Biochemist: Which surface does this minibinder cover? The target is a ricin B lectin domain-containing protein from Aspergillaceae.

Target: MANQTVVNPRNSYISTTLDPGTWYRLTNAYLGPSFSLDVGNDGVLKMSPSSNSSGQHWQLLPQFSSGTYKIRSMLLGAENVLDIHGNDKTKPHVAREGNYSGQMWTLDGWGDSTWRLFNPFSGDHLRLDTYADTHEPFMSDGDHSGQHWTLTPIRSMLAPTVVRTQDPKIYTTRGYCNLMIYH

Starting binder: MSFLERFKALAKTEEGAERLADILASMSKSYREELVKAMAEHGIKLEVEVDDEEFFRQMKEAQ

This is the structural model for those sequences.
Amino acid sequence: MANQTVVNPRNSYISTTLDPGTWYRLTNAYLGPSFSLDVGNDGVLKMSPSSNSSGQHWQLLPQFSSGTYKIRSMLLGAENVLDIHGNDKTKPHVAREGNYSGQMWTLDGWGDSTWRLFNPFSGDHLRLDTYADTHEPFMSDGDHSGQHWTLTPIRSMLAPTVVRTQDPKIYTTRGYCNLMIYH
Amino acid sequence: MSFLERFKALAKTEEGAERLADILASMSKSYREELVKAMAEHGIKLEVEVDDEEFFRQMKEAQ
Repeated sequence: MANQTVVNPRNSYISTTLDPGTWYRLTNAYLGPSFSLDVGNDGVLKMSPSSNSSGQHWQLLPQFSSGTYKIRSMLLGAENVLDIHGNDKTKPHVAREGNYSGQMWTLDGWGDSTWRLFNPFSGDHLRLDTYADTHEPFMSDGDHSGQHWTLTPIRSMLAPTVVRTQDPKIYTTRGYCNLMIYH
Repeated sequence: MSFLERFKALAKTEEGAERLADILASMSKSYREELVKAMAEHGIKLEVEVDDEEFFRQMKEAQ
């Protein structure tokens, strides 16, 4: 049973750090920590028993000009993001990245240390929620416990194999990225 | 505070640069190109090469 309209102090989420280099598990107050937002190879969302499946690991990529995020699953890789079906503004799924408003997600605090998730295609009154009987994700209005999301960090398990400490340039190699920084 | 200022701060330290490499690797190519351009406009040149498939492979194996 959802509790309340809690006033959110606007800046508290900066200290909790929605970091694009961190992967998150998403759970909500209705289903508790035992069920996580999940996606299969077909792009279909569900709330599944929490596990280490890559389909339950989500990344938030900030967009420069707005405070919104593209949200990617570890399972479906770089080309696919959380989106809304074009024919039904209540129906989320994962789809190929593009310049679509249903892929531009705002995470805004409820004031109780949980987040509400919404996008311009669905509108700011429809937020990510879970059906009571099927546990399927959907977009709904109001304030229900299924709309109160917790983002739990799943730390990167990758440690540097070799770290170079050259002072004038910083070289970072992890087998997938070579980066040089010039000031 | 813009996200760009956060990325600029990461670029200033060795630990931050390692984090920035991971973040860049996780980005789409178009977003990465946009970030590189924005950083250059603020005096920080980034040269980056990313193998997206290897990044995601390693992320999945770390699970």

Structural biologist: Its helices cover a patch including the target's F64, R72 and M74, while its strand and the adjoining loop run along the target's Y176 to Y182. All structures and outcomes here are unverified predictions from a computed model.

Biochemist: My colleague expects E49Y to bind more poorly than the starting design, our baseline. Is that so?

Structural biologist: Yes, predicted binding is weaker. The binder's E49 pairs its backbone with the target's N178, and the mutant has no reliable placement. Tyrosine could make the same backbone bond, so that contact doesn't explain the loss.

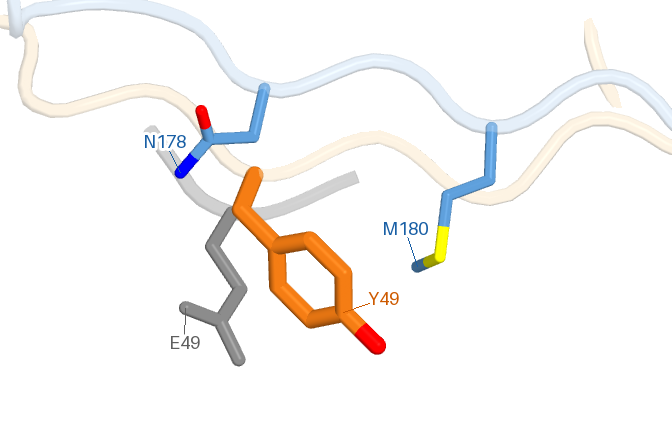
E49Y near the target's N178 and M180, with the old side chain gray, the new one orange and target residues blue. Here and below, any dashes link polar atoms that lie close in one sampled model; the text goes by what most predictions agree on, which may be fewer bonds.

Biochemist: If D51N+E54Y were the only difference, would binding stay the same?

Structural biologist: No, it is predicted to fall. The binder's D51 backbone and E54 side chain both meet the target's Y176, and the mutant docks uncertainly. Removing acids near the target's R174 may be unfavorable.

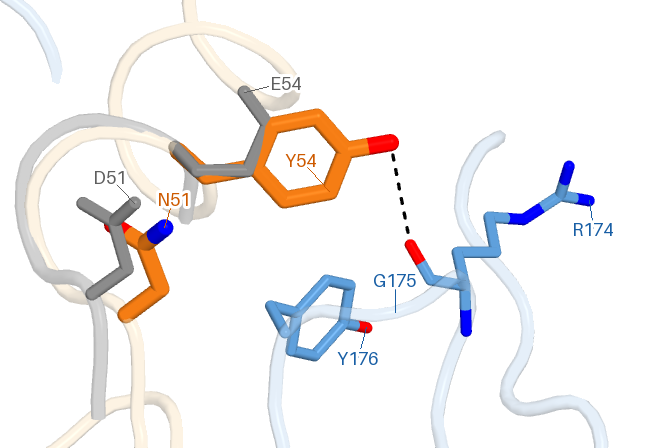
D51N+E54Y beside the target's R174, G175 and Y176.

Biochemist: Pick the word for R19T+K45N: stronger or weaker?

Structural biologist: Weaker, in the model, with no dependable arrangement. The binder's R19 forms a salt bridge with the target's D19, and its K45 pairs with and lies against the target's Y182. Shortening either could cost contact.

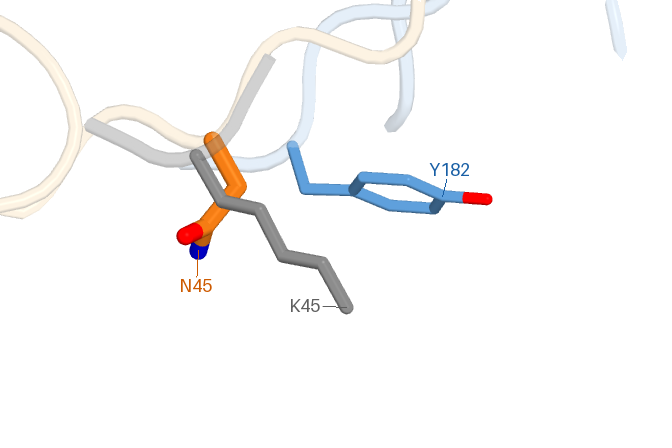
K45N beside the target's Y182.

Biochemist: Does R19Q+I44T weaken or strengthen the grip?

Structural biologist: Neither, the predicted grip is essentially unchanged. Glutamine gives up the salt bridge and grazes the target's M157 and L158. Threonine only brushes the target's H183, where isoleucine rested. That bridge looks dispensable, which casts suspicion on K45N in the previous mutant.

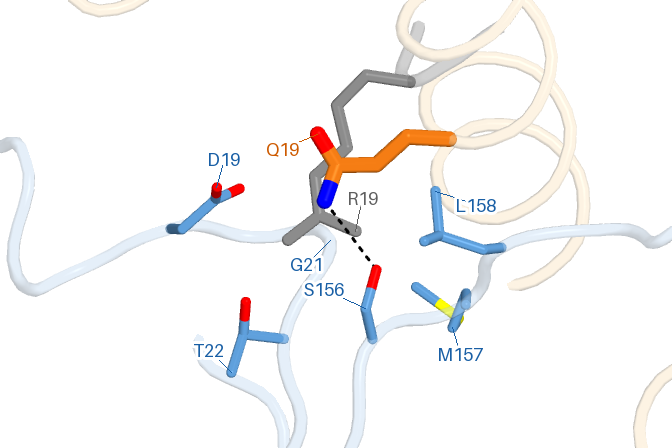
R19Q with the target's D19, M157 and L158.

Biochemist: Is my colleague right that D51V binds more poorly?

Structural biologist: Yes, as predicted here. The binder's D51 bonds through its backbone to the target's Y176, and with valine the complex is poorly defined. Since asparagine also appears in a weaker mutant, this loop may prefer aspartate.

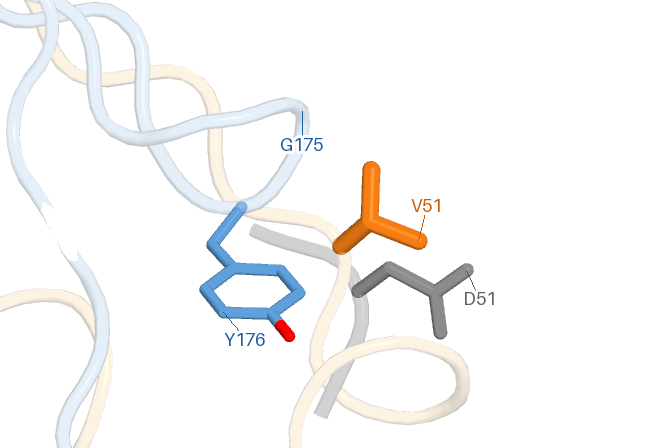
D51V beside the target's G175 and Y176.

Biochemist: With only S26P+E34R changed, would binding hold steady?

Structural biologist: No, computed binding drops, with no convincing fit. The binder's S26 hydrogen-bonds to the target's Q59 and, through its backbone, R72, while its E34 touches the target's F64. Proline lacks the hydroxyl and may distort the helix, though arginine could contribute.

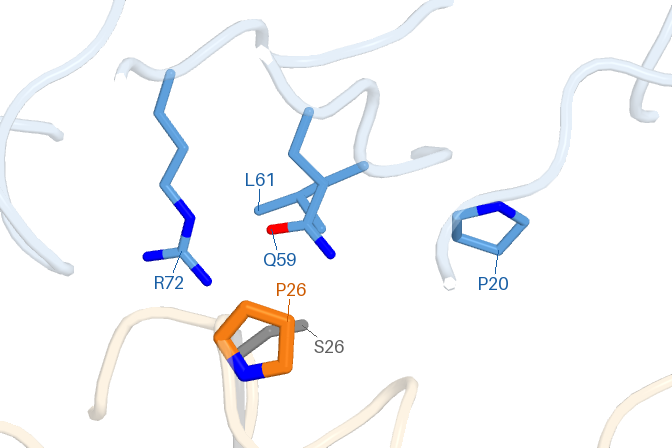
S26P near the target's Q59, L61 and R72.

Biochemist: Stronger or weaker for I44A+A62G?

Structural biologist: Stronger by prediction, so this becomes the baseline. The smaller residues retreat from the target's H183 and M157, respectively. Elsewhere, the binder's F3 gains the target's F64, and its E14 gains V163 and a hydrogen bond to T165. Trimming may let the binder settle differently, but neither mutation is isolated.

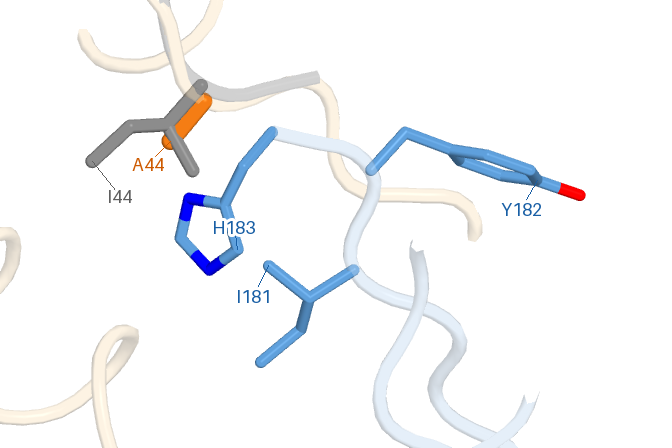
I44A beside the target's I181, Y182 and H183.

Biochemist: Does E18G+D22F loosen or tighten the hold?

Structural biologist: It loosens the modelled hold. Glycine abandons the binder's E18 contacts with the target's T161 and V163. Phenylalanine trades a salt bridge to the target's R174 and a hydrogen bond to Y176 for contact with G21 and W23. Lost polar bonds or a floppier helix could be responsible.

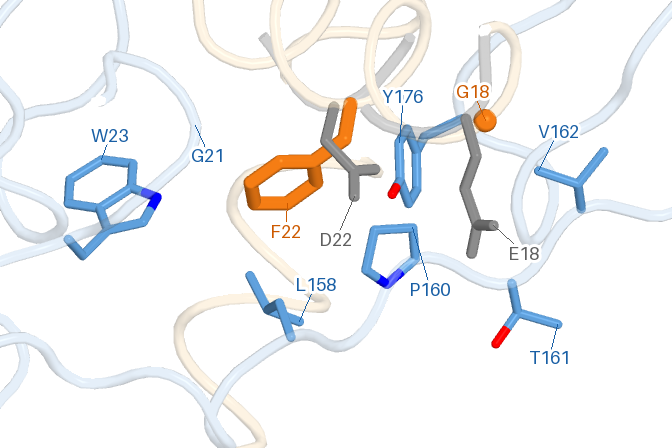
E18G+D22F with the target's W23, T161 and Y176.

Biochemist: My colleague thinks F56E+Q63A binds more poorly than the baseline. True?

Structural biologist: No, it is predicted to bind far more strongly, and we carry it forward. The binder's F56 lies against the target's W23, M74, G77 and A78, whereas glutamate forms a salt bridge with R72. Binder residue 63 moves from the target's S54 to M74. Charge pairing may suit this spot better than aromatic bulk, although both mutations share the result.

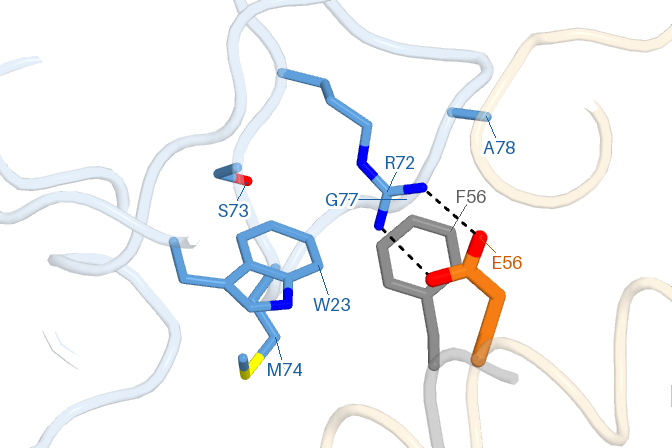
F56E with the target's W23, R72 and M74.

Biochemist: Would S26D+K60A alone leave binding unchanged?

Structural biologist: No, predicted binding falls sharply, and the placement becomes unreliable. Aspartate replaces the small hydroxyl bonded to the target's Q59. Alanine removes a lysine that stretches along the target's M74 and L75 and bonds to the L75 backbone. Either loss could matter.

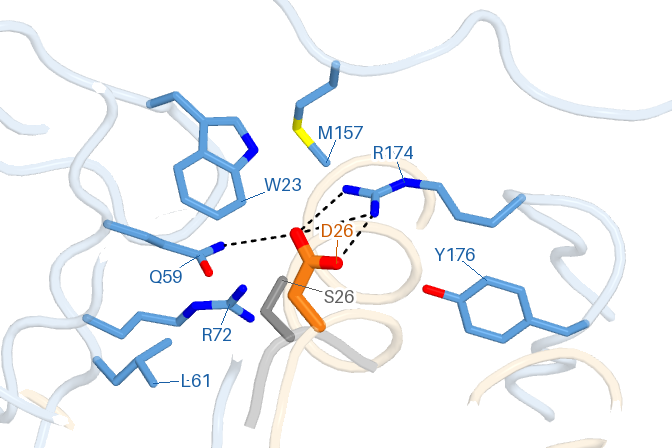
S26D near the target's Q59, R72 and R174.

Biochemist: Which word fits L20V+Q58E, stronger or weaker?

Structural biologist: Weaker, as computed. Valine still meets the target's L179 and glutamate its Y176, though the binder's E34 loses the target's F64. These contacts explain little, but valine's shorter reach and poorer helix preference may count.

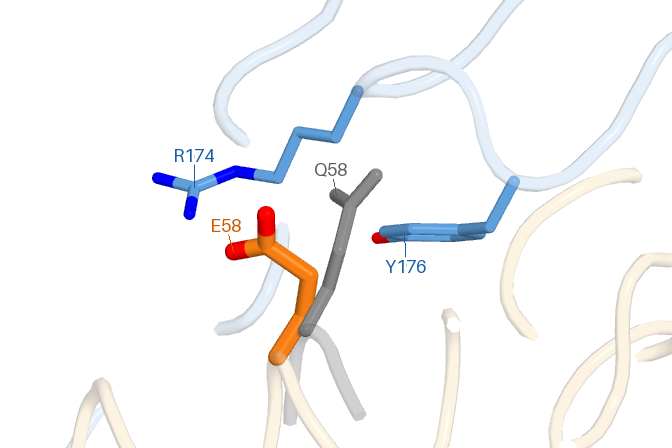
Q58E beside the target's R174 and Y176.

Biochemist: Does L4I+K60F weaken or strengthen binding?

Structural biologist: It greatly weakens predicted binding, leaving no trustworthy docking. The binder's L4 rests on the target's F64, and isoleucine changes that shape. Phenylalanine cannot make lysine's bond to the target's L75. Both mutants lacking K60 fare badly, implicating it without isolating it.

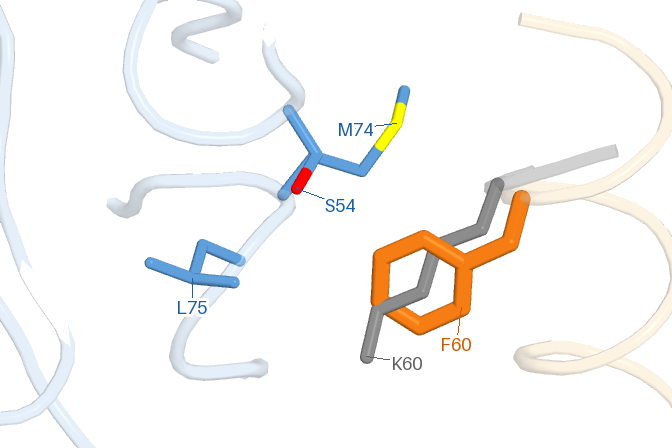
K60F near the target's S54, M74 and L75.

Biochemist: Does D22M bind more poorly, as my colleague suspects?

Structural biologist: No, predicted binding is comparable, so the baseline stays. Methionine loses aspartate's hydrogen bond to the target's Y176 but keeps M157 and reaches P160. Nonpolar contact may compensate.

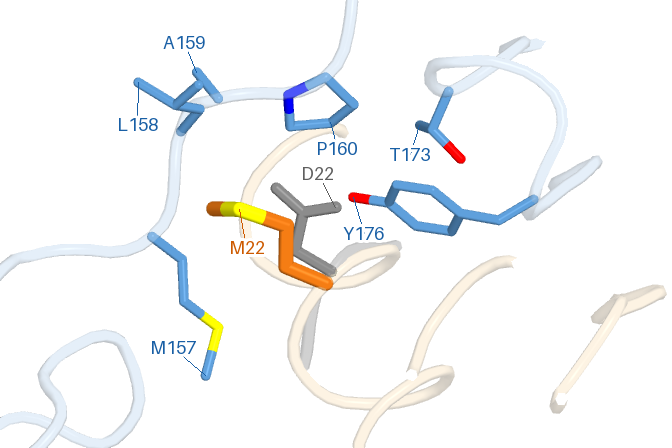
D22M with the target's M157, P160 and Y176.

Biochemist: If E34R were the only change, would binding remain the same?

Structural biologist: Yes, about the same in the model, and it isn't kept. Arginine still touches the target's F64 and adds a salt bridge to E97, but approaches the positive K70. Those effects may cancel. This points to proline in S26P+E34R, albeit on an earlier baseline.

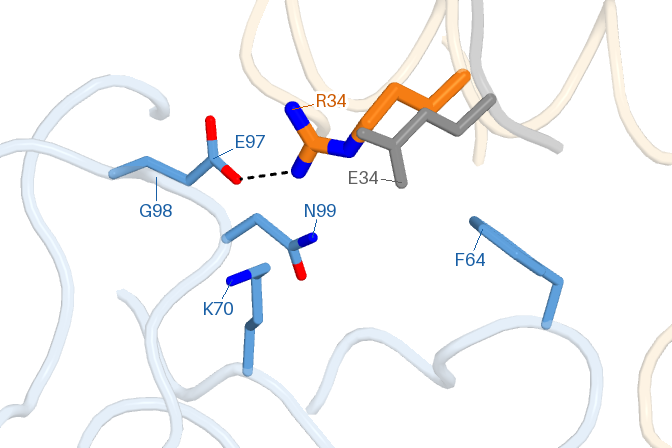
E34R among the target's F64, K70 and E97.

Biochemist: Is A11L+F55G stronger or weaker?

Structural biologist: Much weaker, by prediction. Leucine touches the target's I181, as alanine does. Glycine removes a ring lying against the target's M157 and Y176, and the binder's D22 loses its bond to that tyrosine. The missing ring is a plausible cause, though leucine might also crowd its site.

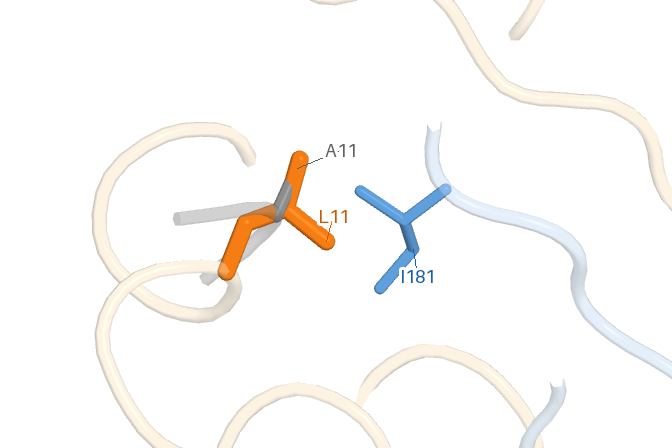
A11L beside the target's I181.

Biochemist: Does L20F+Q58R loosen or tighten the grip?

Structural biologist: It loosens the predicted grip. Phenylalanine scarcely reaches the target's L179, which leucine fits against. Arginine keeps the target's Y176 and adds a bond to the R174 backbone. Both mutants replacing L20 are weaker, suggesting its shape matters, but both also replace the binder's Q58.

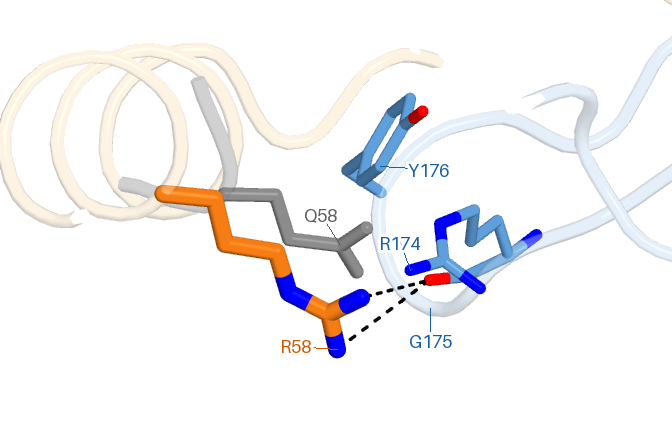
Q58R beside the target's R174, G175 and Y176.

Biochemist: My colleague expects poorer binding from F3H. Is that right?

Structural biologist: No, predicted binding is stronger, and it becomes the baseline. Histidine keeps phenylalanine's contacts with the target's P62, G67, T68 and Y69, and adds hydrogen bonds to the backbones of its Q63, S66 and T68. The binder's M1 and S2 also engage this loop. A polar ring seems to suit its exposed backbone.

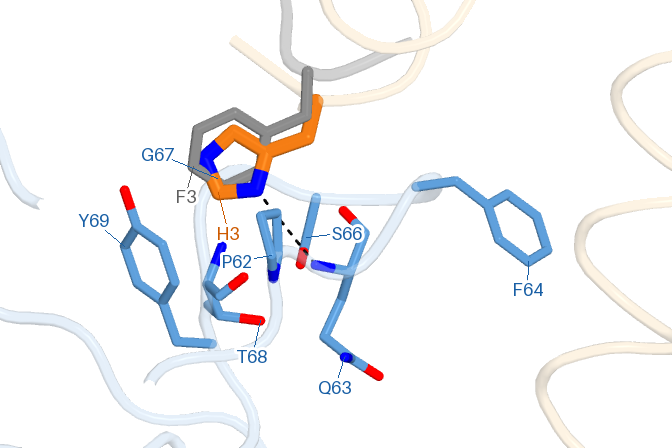
F3H against the target's loop from P62 to Y69.

Biochemist: Which design comes out best overall?

Structural biologist: The one carrying F3H+I44A+F56E+A62G+Q63A, predicted to bind far better than the start, with a confidently modelled interface.

Final binder: MSHLERFKALAKTEEGAERLADILASMSKSYREELVKAMAEHGAKLEVEVDDEEFERQMKEGA

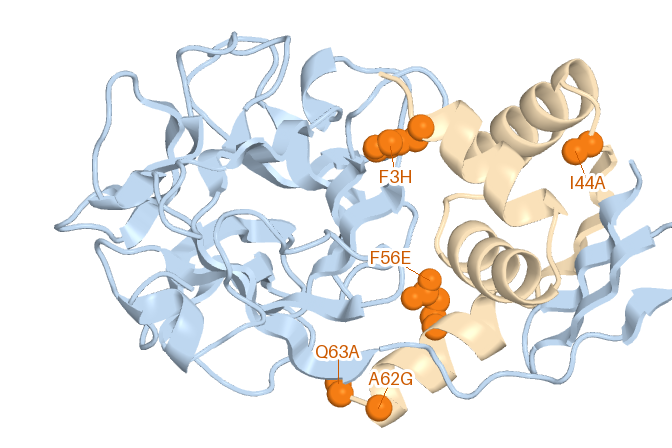
The final complex, with the target pale blue, the binder pale orange and side chains differing from the start as orange spheres.

Biochemist: So what does this target want from a binder?

Structural biologist: The predictions favor a strand, binder residues 45 to 49, paired with the target's N178 to Y182, followed by aspartate at 51. They favor nonpolar cover for the target's F64 and L179, including the binder's L4 and L20, and a ring at binder position 55 against the target's Y176.

Polar groups do best where they find partners: the binder's H3 at the target's loop backbone, S26 at Q59, E56 at R72 and K60 at L75. Small residues suit binder positions 44, 62 and 63, while 22 and 34 allow some variation.

They disfavor tyrosine at binder position 49, valine at 51, proline or aspartate at 26, and removing the binder's K60 or F55. Preferences drawn from paired mutations remain tentative.